Researcher: The target is a bacterial DUF2922 domain-containing protein: MAKSLEMTFQTEMGKQTKLSVDSPKEPIDQAAVKAAMEQIIAASAFDGNGGDLVSAKGARLVERNVTDYELV

The starting nanobody, numbered sequentially, is: QWQLVESGGGLVQAGGSLRLSCTASGFPISTVMTGWYRQTAGNEREWVAFILTAGMPLYADSVKGRFTISRDNAKNTVYLQMNSLKPEDTAVYYCAAQLPGYRGYHHWGQGTPVTVSS

This is the structural model for those sequences.
Amino acid sequence: MAKSLEMTFQTEMGKQTKLSVDSPKEPIDQAAVKAAMEQIIAASAFDGNGGDLVSAKGARLVERNVTDYELV
Amino acid sequence: QWQLVESGGGLVQAGGSLRLSCTASGFPISTVMTGWYRQTAGNEREWVAFILTAGMPLYADSVKGRFTISRDNAKNTVYLQMNSLKPEDTAVYYCAAQLPGYRGYHHWGQGTPVTVSS
Repeated sequence: MAKSLEMTFQTEMGKQTKLSVDSPKEPIDQAAVKAAMEQIIAASAFDGNGGDLVSAKGARLVERNVTDYELV
Repeated sequence: QWQLVESGGGLVQAGGSLRLSCTASGFPISTVMTGWYRQTAGNEREWVAFILTAGMPLYADSVKGRFTISRDNAKNTVYLQMNSLKPEDTAVYYCAAQLPGYRGYHHWGQGTPVTVSS
């Protein structure tokens, strides 16, 4: 059961961009996630197609589960 | 004085591995966001991987699953384990630390060249 912490940011040009951390330490500490996102913004090292990151939009813990069905 | 010293670069065949080290002096590595950029001739530096003060690792999409960043606070050192290297990974790799209180301001090392031959 692989989990990812997805962090969504607003960019200078009004686009959204995501950074993900695989297998985040649980339980998720919301204050620690907020602090991490603020650090990422302040670093100004993650500019992409939309300019620099300007604000945190949100974060979510994502888990993907797959059940394969044999169709014979 | 604040210093970052990179090591571990060199020549490696495609599919091979290298481990880069970045040792800080003058400040505890645990108090800053530290990581790696790389630069090819004629191009801007691009970020590769960073480790946040709390230990959270971040990776560029082009290296995710192949590179691992880690930190040893006792040795004041950040490592980049580079596996499954491709010729496209050929670059000068720079260690950088984000200075607290200054948006976008990084202290840089001298760089360590990595060449991946096909």

Modeller: All structures and outcomes here come from computational prediction, with nothing measured in an assay.

Researcher: How would you describe the impact of changing the binder's isoleucine 29 to valine and tyrosine 102 to arginine?

Modeller: Negligible, by prediction. Neither position holds a steady contact with the target before or after. The starting design remains the template, the one each round builds on.

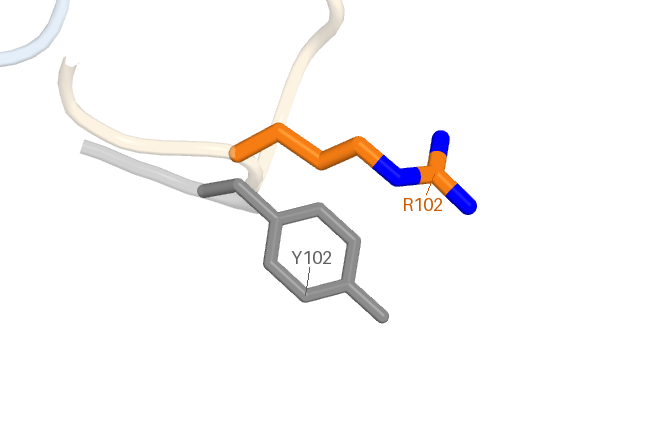
Tyrosine 102 to arginine, old side chain gray and new orange, with no target residues (otherwise blue) near enough to draw. The close-ups each come from a single predicted structure, whose polar contacts are dashed; some don't hold up in repeat predictions, and the text doesn't count them.

Researcher: Does it bind better with threonine 53 to valine, proline 57 to threonine and glutamine 98 to valine?

Modeller: Yes, it is predicted to, and this becomes the template. Val53 in CDR2 keeps the backbone hydrogen bond to target Gln39 and adds packing against it. Position 57 still grazes target Val21, and 98 in CDR3 still rests on target Ala43. Nonpolar valine may suit that alanine's methyl group, but no substitution can be credited alone.

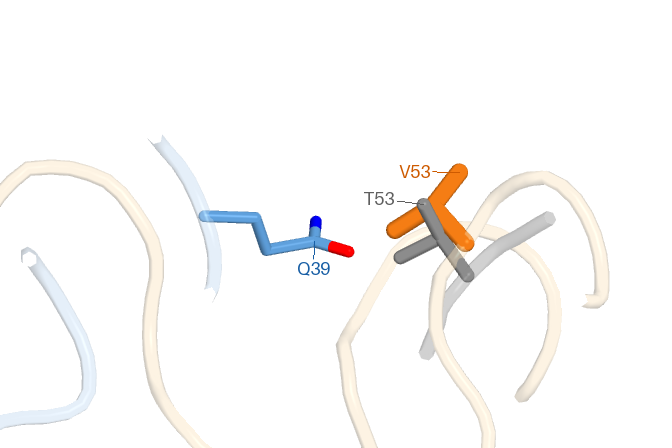
Threonine 53 to valine, beside target Gln39.

Researcher: Would arginine 103 to tyrosine with glycine 104 to tyrosine keep, gain or lose binding?

Modeller: It is expected to lose a great deal. In CDR3, Arg103 forms a salt bridge with target Asp52 and a hydrogen bond to the target's Leu53 backbone, while Gly104 bonds backbone to backbone with target Ala42. The tyrosines lose all these links.

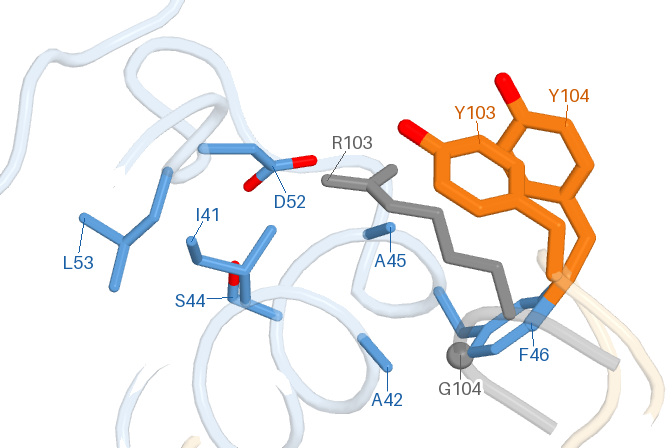
Arginine 103 and glycine 104 to tyrosines, with target Ala42, Asp52 and Leu53.

Researcher: How would you categorise methionine 33 to threonine with arginine 103 to tryptophan?

Modeller: Strongly affinity-reducing, as modelled. Met33 in CDR1 lies against target Gln39, Ala43 and Phe46, whereas threonine only hydrogen-bonds to Gln39. Trp103 finds no lasting partner, the binder shifts, and its Trp47 and Phe50 leave target Phe46.

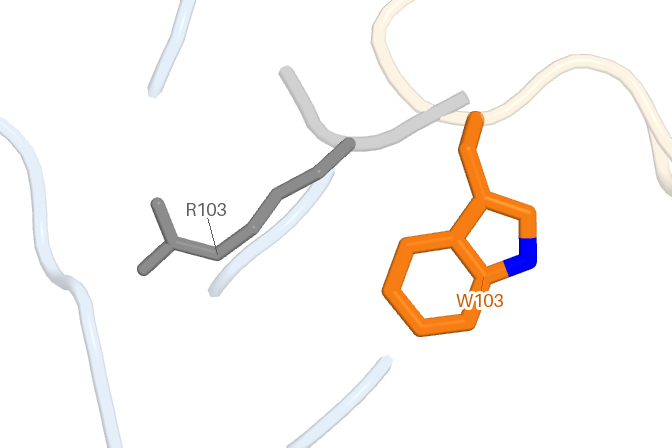
Arginine 103 to tryptophan, with the old binder overlaid on the new pose.

Researcher: What is the impact of tyrosine 105 to lysine with histidine 106 to tyrosine?

Modeller: Positive, in the prediction, and both join the template. His106 only brushes target Ala43 and Ala45, while the longer Tyr106 hydrogen-bonds to the Ala43 backbone. Position 105 makes no stable contact either way, so that bond is a plausible but unproven cause.

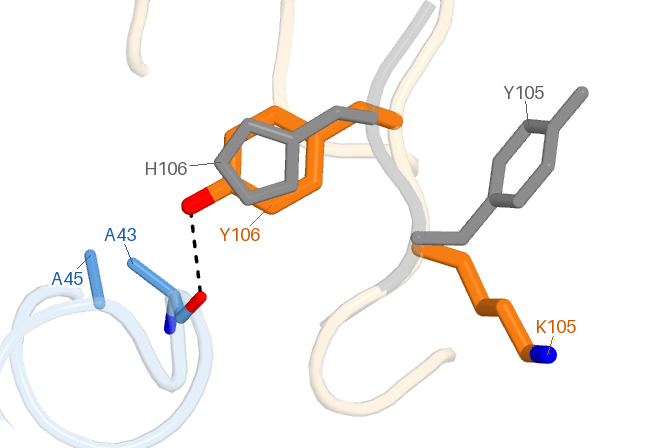
Histidine 106 to tyrosine and tyrosine 105 to lysine, with target Ala43 and Ala45.

Researcher: Is binding better with glycine 55 to aspartate, lysine 105 to tyrosine and tyrosine 106 to histidine?

Modeller: No, it is predicted to be about the same, so the template stays. The bond to target Ala43 goes and Asp55 just reaches target Lys25. New packing by binder Met33 and Val53 on the target helix may compensate, or that bond may matter only modestly.

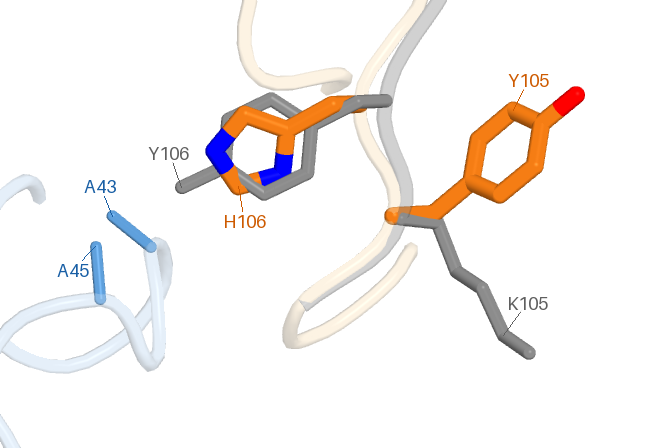
Tyrosine 106 to histidine and lysine 105 to tyrosine, with target Ala43 and Ala45.

Researcher: Do valine 53 to serine, methionine 56 to glutamine and arginine 103 to valine keep, gain or lose binding?

Modeller: A large loss is expected. Ser53 swaps packing on target Gln39 for another hydrogen bond. Met56 covers a hydrophobic patch of target Met7, Val21 and Ala36, of which polar glutamine retains only Val21. Val103, short and uncharged, cannot replace arginine's polar links.

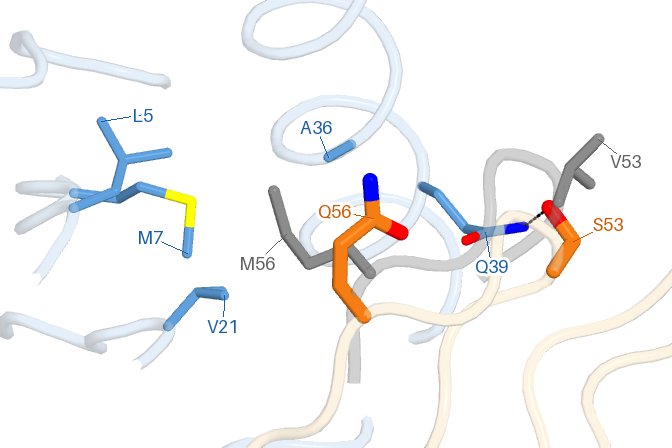
Methionine 56 to glutamine and valine 53 to serine, with target Met7, Val21, Ala36 and Gln39.

Researcher: Categorise phenylalanine 50 to aspartate, tyrosine 102 to leucine and glycine 104 to alanine.

Modeller: Sharply affinity-reducing, by prediction. Aspartate forfeits Phe50's nonpolar packing on target Ala45 and Phe46, and Leu102 drops a faint contact with target Ala42. Ala104 touches target Ala45 but loses the backbone bond to Ala42, suggesting even a methyl group fits poorly there.

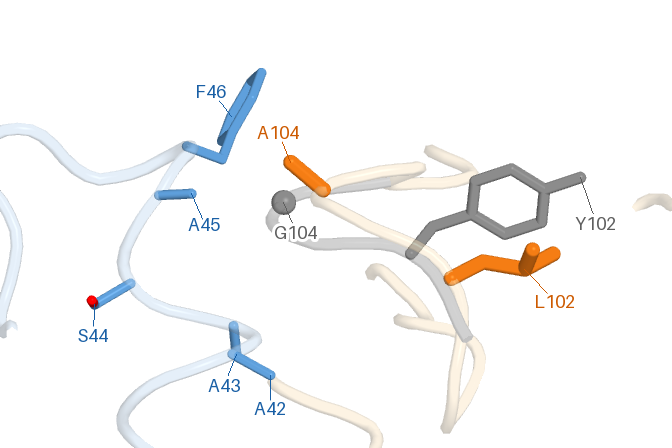
Glycine 104 to alanine and tyrosine 102 to leucine, with target Ala42 through Phe46.

Researcher: What effect do methionine 33 to isoleucine, glycine 104 to asparagine and tyrosine 106 to phenylalanine have?

Modeller: A very negative one, as computed. Ile33 loses target Ala43, and Asn104 bonds to target Ser44 instead of Ala42. Phe106, lacking the hydroxyl, rests on target Ala45 without bonding to Ala43.

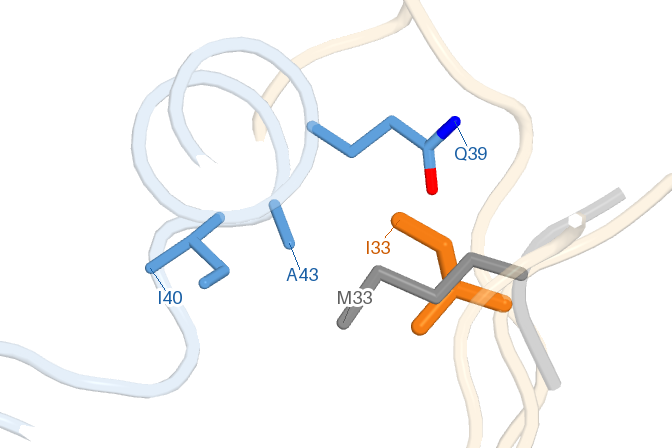
Methionine 33 to isoleucine, with target Gln39, Ile40 and Ala43.

Researcher: Does binding improve with methionine 33 to valine, threonine 57 to asparagine and tyrosine 106 to isoleucine?

Modeller: No, it is predicted to be far worse. The binder cannot be placed reliably, so its new contacts are unknown. Met33 and Tyr106 both reach target Ala43 in the template, and shorter side chains may not.

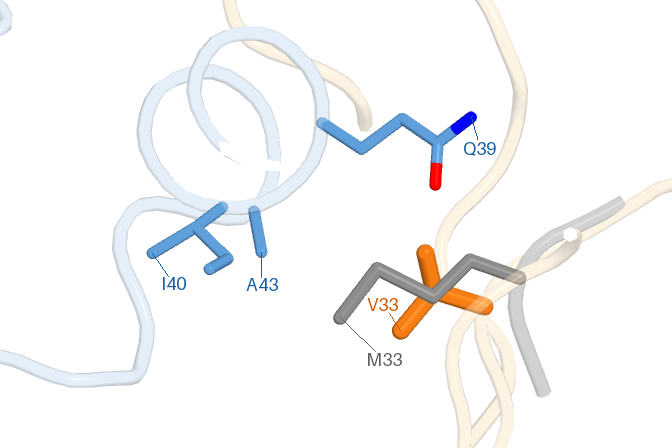
Methionine 33 to valine, with target Gln39, Ile40 and Ala43.

Researcher: Is binding kept, gained or lost with methionine 33 to isoleucine, leucine 52 to threonine and arginine 103 to histidine?

Modeller: A heavy loss is predicted, again without a trustworthy pose. Binder Leu52 normally sits against target Ala36, Gln39 and Ile40. Smaller, more polar threonine may cover that helix face poorly, though the other substitutions also replace contact residues.

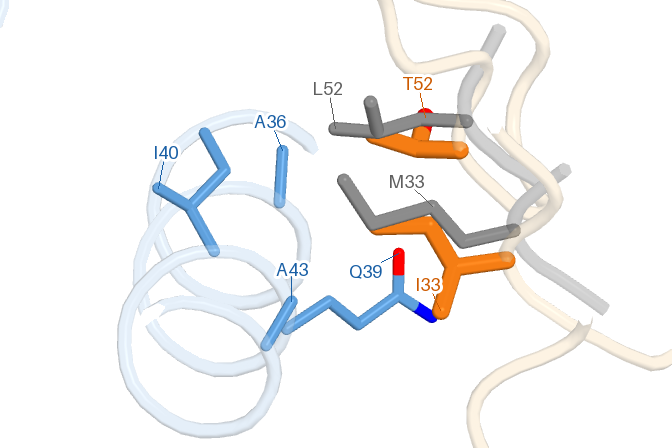
Methionine 33 to isoleucine and leucine 52 to threonine, with target Ala36, Gln39, Ile40 and Ala43.

Researcher: How would you class arginine 103 to histidine with glycine 104 to tryptophan?

Modeller: Strongly affinity-reducing, in the model. Neither new residue engages the target steadily. Histidine is shorter than arginine and mostly neutral, probably a poor partner for target Asp52.

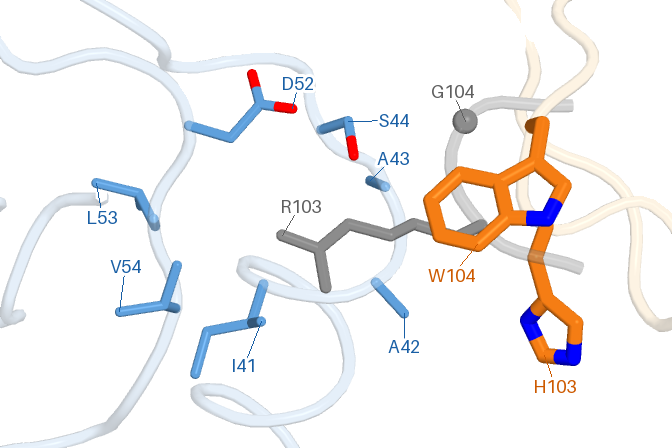
Arginine 103 to histidine and glycine 104 to tryptophan, with target Ala42, Asp52 and Leu53.

Researcher: Describe the impact of valine 53 to tyrosine, methionine 56 to tyrosine and valine 98 to leucine.

Modeller: Negative, by prediction. Tyr53 keeps its backbone bond but moves its packing from target Gln39 to Ala35. Tyr56 trades target Met7 for Leu5 and Val33, and Leu98 adds target Ala42. The larger side chains touch more, so the contacts do not readily explain the decline.

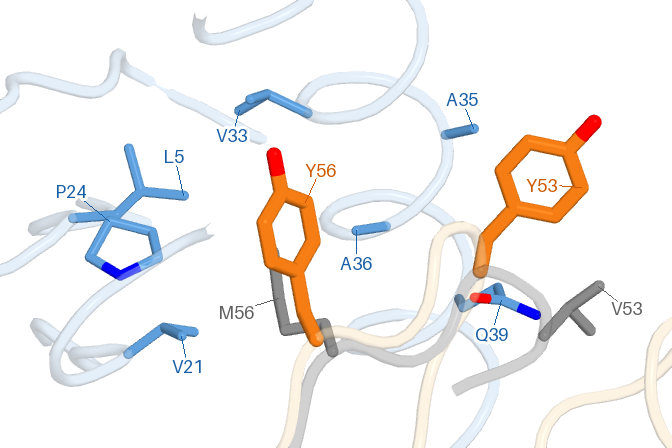
Methionine 56 and valine 53 to tyrosines, with target Leu5, Val21, Val33, Ala35 and Gln39.

Researcher: Does it bind better with valine 98 to tyrosine and arginine 103 to tyrosine?

Modeller: No, modelled binding is much worse. Tyr98 hydrogen-bonds to the target's Ala42 backbone, but binder Gly104 loses its own bond there, and Tyr103 abandons target Asp52 and Leu53.

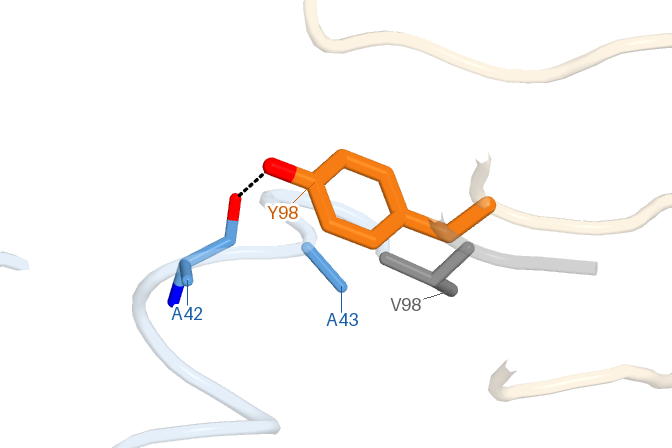
Valine 98 to tyrosine, with target Ala42 and Ala43.

Researcher: Would arginine 103 to phenylalanine with glycine 104 to tyrosine keep, gain or lose binding?

Modeller: Expected binding falls steeply. Neither ring settles against the target. This site appears to need charge and hydrogen bonds that aromatic bulk cannot replace.

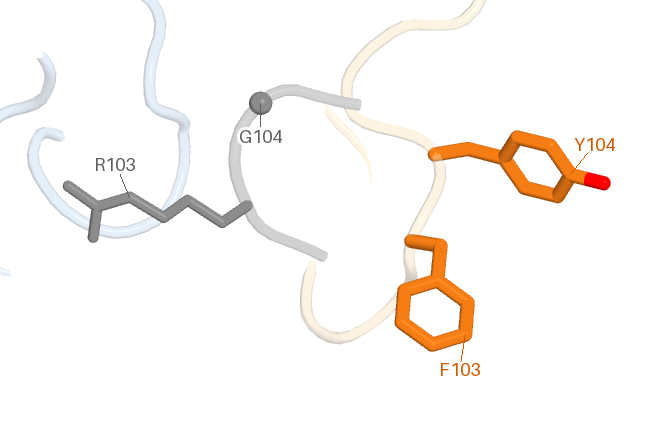
Arginine 103 to phenylalanine and glycine 104 to tyrosine, with the old binder overlaid on the new pose.

Researcher: Categorise valine 98 to alanine, glycine 104 to asparagine and tyrosine 106 to proline.

Modeller: Severely affinity-reducing, as predicted. Ala98 still meets target Ala43, but Asn104 and Pro106 lose the bonds to the target backbone at Ala42 and Ala43, which seems the likelier cause.

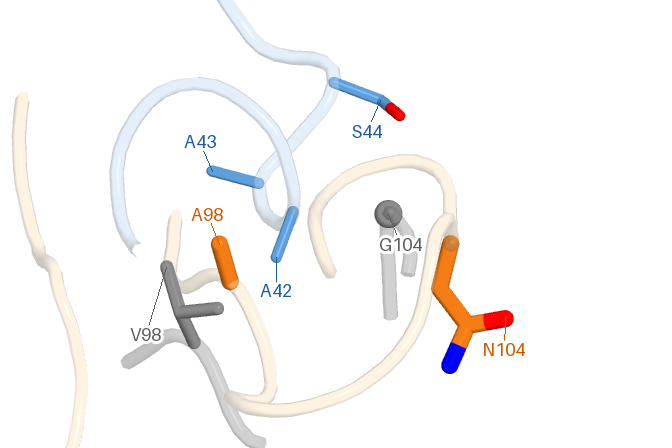
Glycine 104 to asparagine and valine 98 to alanine, with target Ala42, Ala43 and Ser44.

Researcher: What impact do isoleucine 29 to valine and tyrosine 102 to arginine have on the current template?

Modeller: Negligible again in the prediction, and neither is carried forward. Position 29 has no steady target contact, and Arg102 gives up only a glancing one with target Ala42.

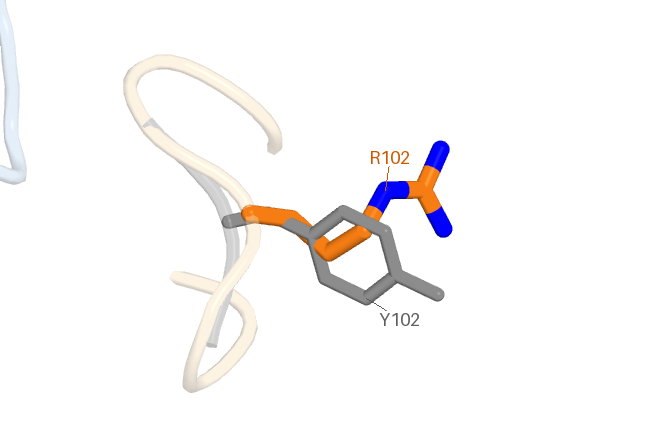
Tyrosine 102 to arginine, with no target residue near enough to draw.

Researcher: Is binding better with leucine 52 to serine and glycine 104 to tryptophan?

Modeller: No, computed binding is far worse, and no dependable pose emerges. Serine presumably sacrifices leucine's packing on the target helix, while tryptophan may crowd the loop's approach to target Ala42.

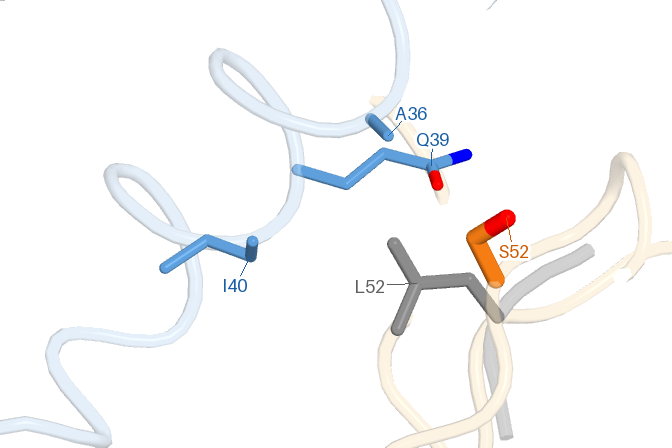
Leucine 52 to serine, with target Ala36, Gln39 and Ile40.

Researcher: Do threonine 57 to proline, valine 98 to glutamine and tyrosine 102 to arginine keep, gain or lose binding?

Modeller: A large loss is predicted. Pro57 still grazes target Val21, and Arg102, again out of contact, is tolerated in other rounds. Gln98 trades packing on target Ala43 for a bond to the Ala42 backbone. That hints at a preference for valine, though the contacts hardly explain so large a drop.

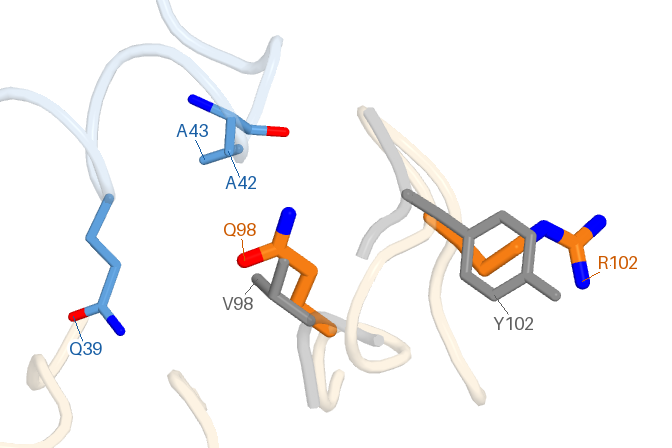
Valine 98 to glutamine and tyrosine 102 to arginine, with target Gln39, Ala42 and Ala43.

Researcher: Which design is best overall?

Modeller: The template carrying Val53, Thr57, Val98, Lys105 and Tyr106. It is predicted to bind far better than the start, with moderate confidence in its interface: QWQLVESGGGLVQAGGSLRLSCTASGFPISTVMTGWYRQTAGNEREWVAFILVAGMTLYADSVKGRFTISRDNAKNTVYLQMNSLKPEDTAVYYCAAVLPGYRGKYHWGQGTPVTVSS

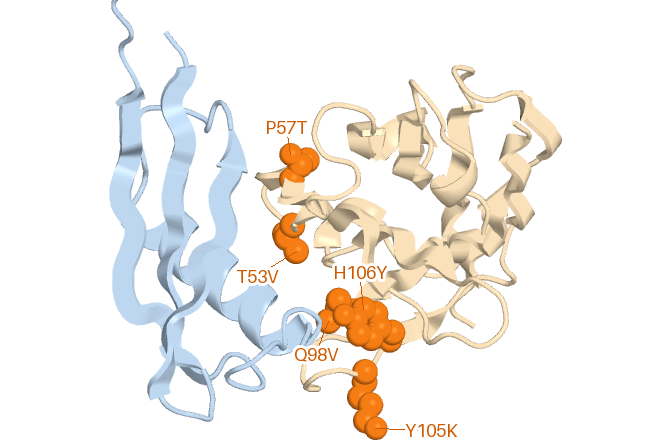
The final complex, target pale blue and binder pale orange, with substituted side chains as orange spheres.

Researcher: What does this target want from a binder?

Modeller: The predictions favor nonpolar cover for the target helix from Ala36 to Ala43, supplied by binder Met33, Leu52, Val53, Leu58 and Val98. Alongside, flexible Met56 meets target Met7 and Val21, and aromatic Trp47 and Phe50 meet target Ala45 and Phe46.

They also favor polar anchors in CDR3: a long, positive arginine at 103 for target Asp52 and the Leu53 backbone, glycine at 104 for a close approach to target Ala42, and, less certainly, tyrosine at 106 for the target's Ala43 backbone. Binder positions 29 and 102 appear more tolerant.

They argue against replacing Arg103 or Gly104, shortening Met33, or putting polar residues at binder positions 50, 52 and 56, and extra bulk at 53, 56 and 98 together fares worse too. Every round combines substitutions, so each single-position preference remains an inference.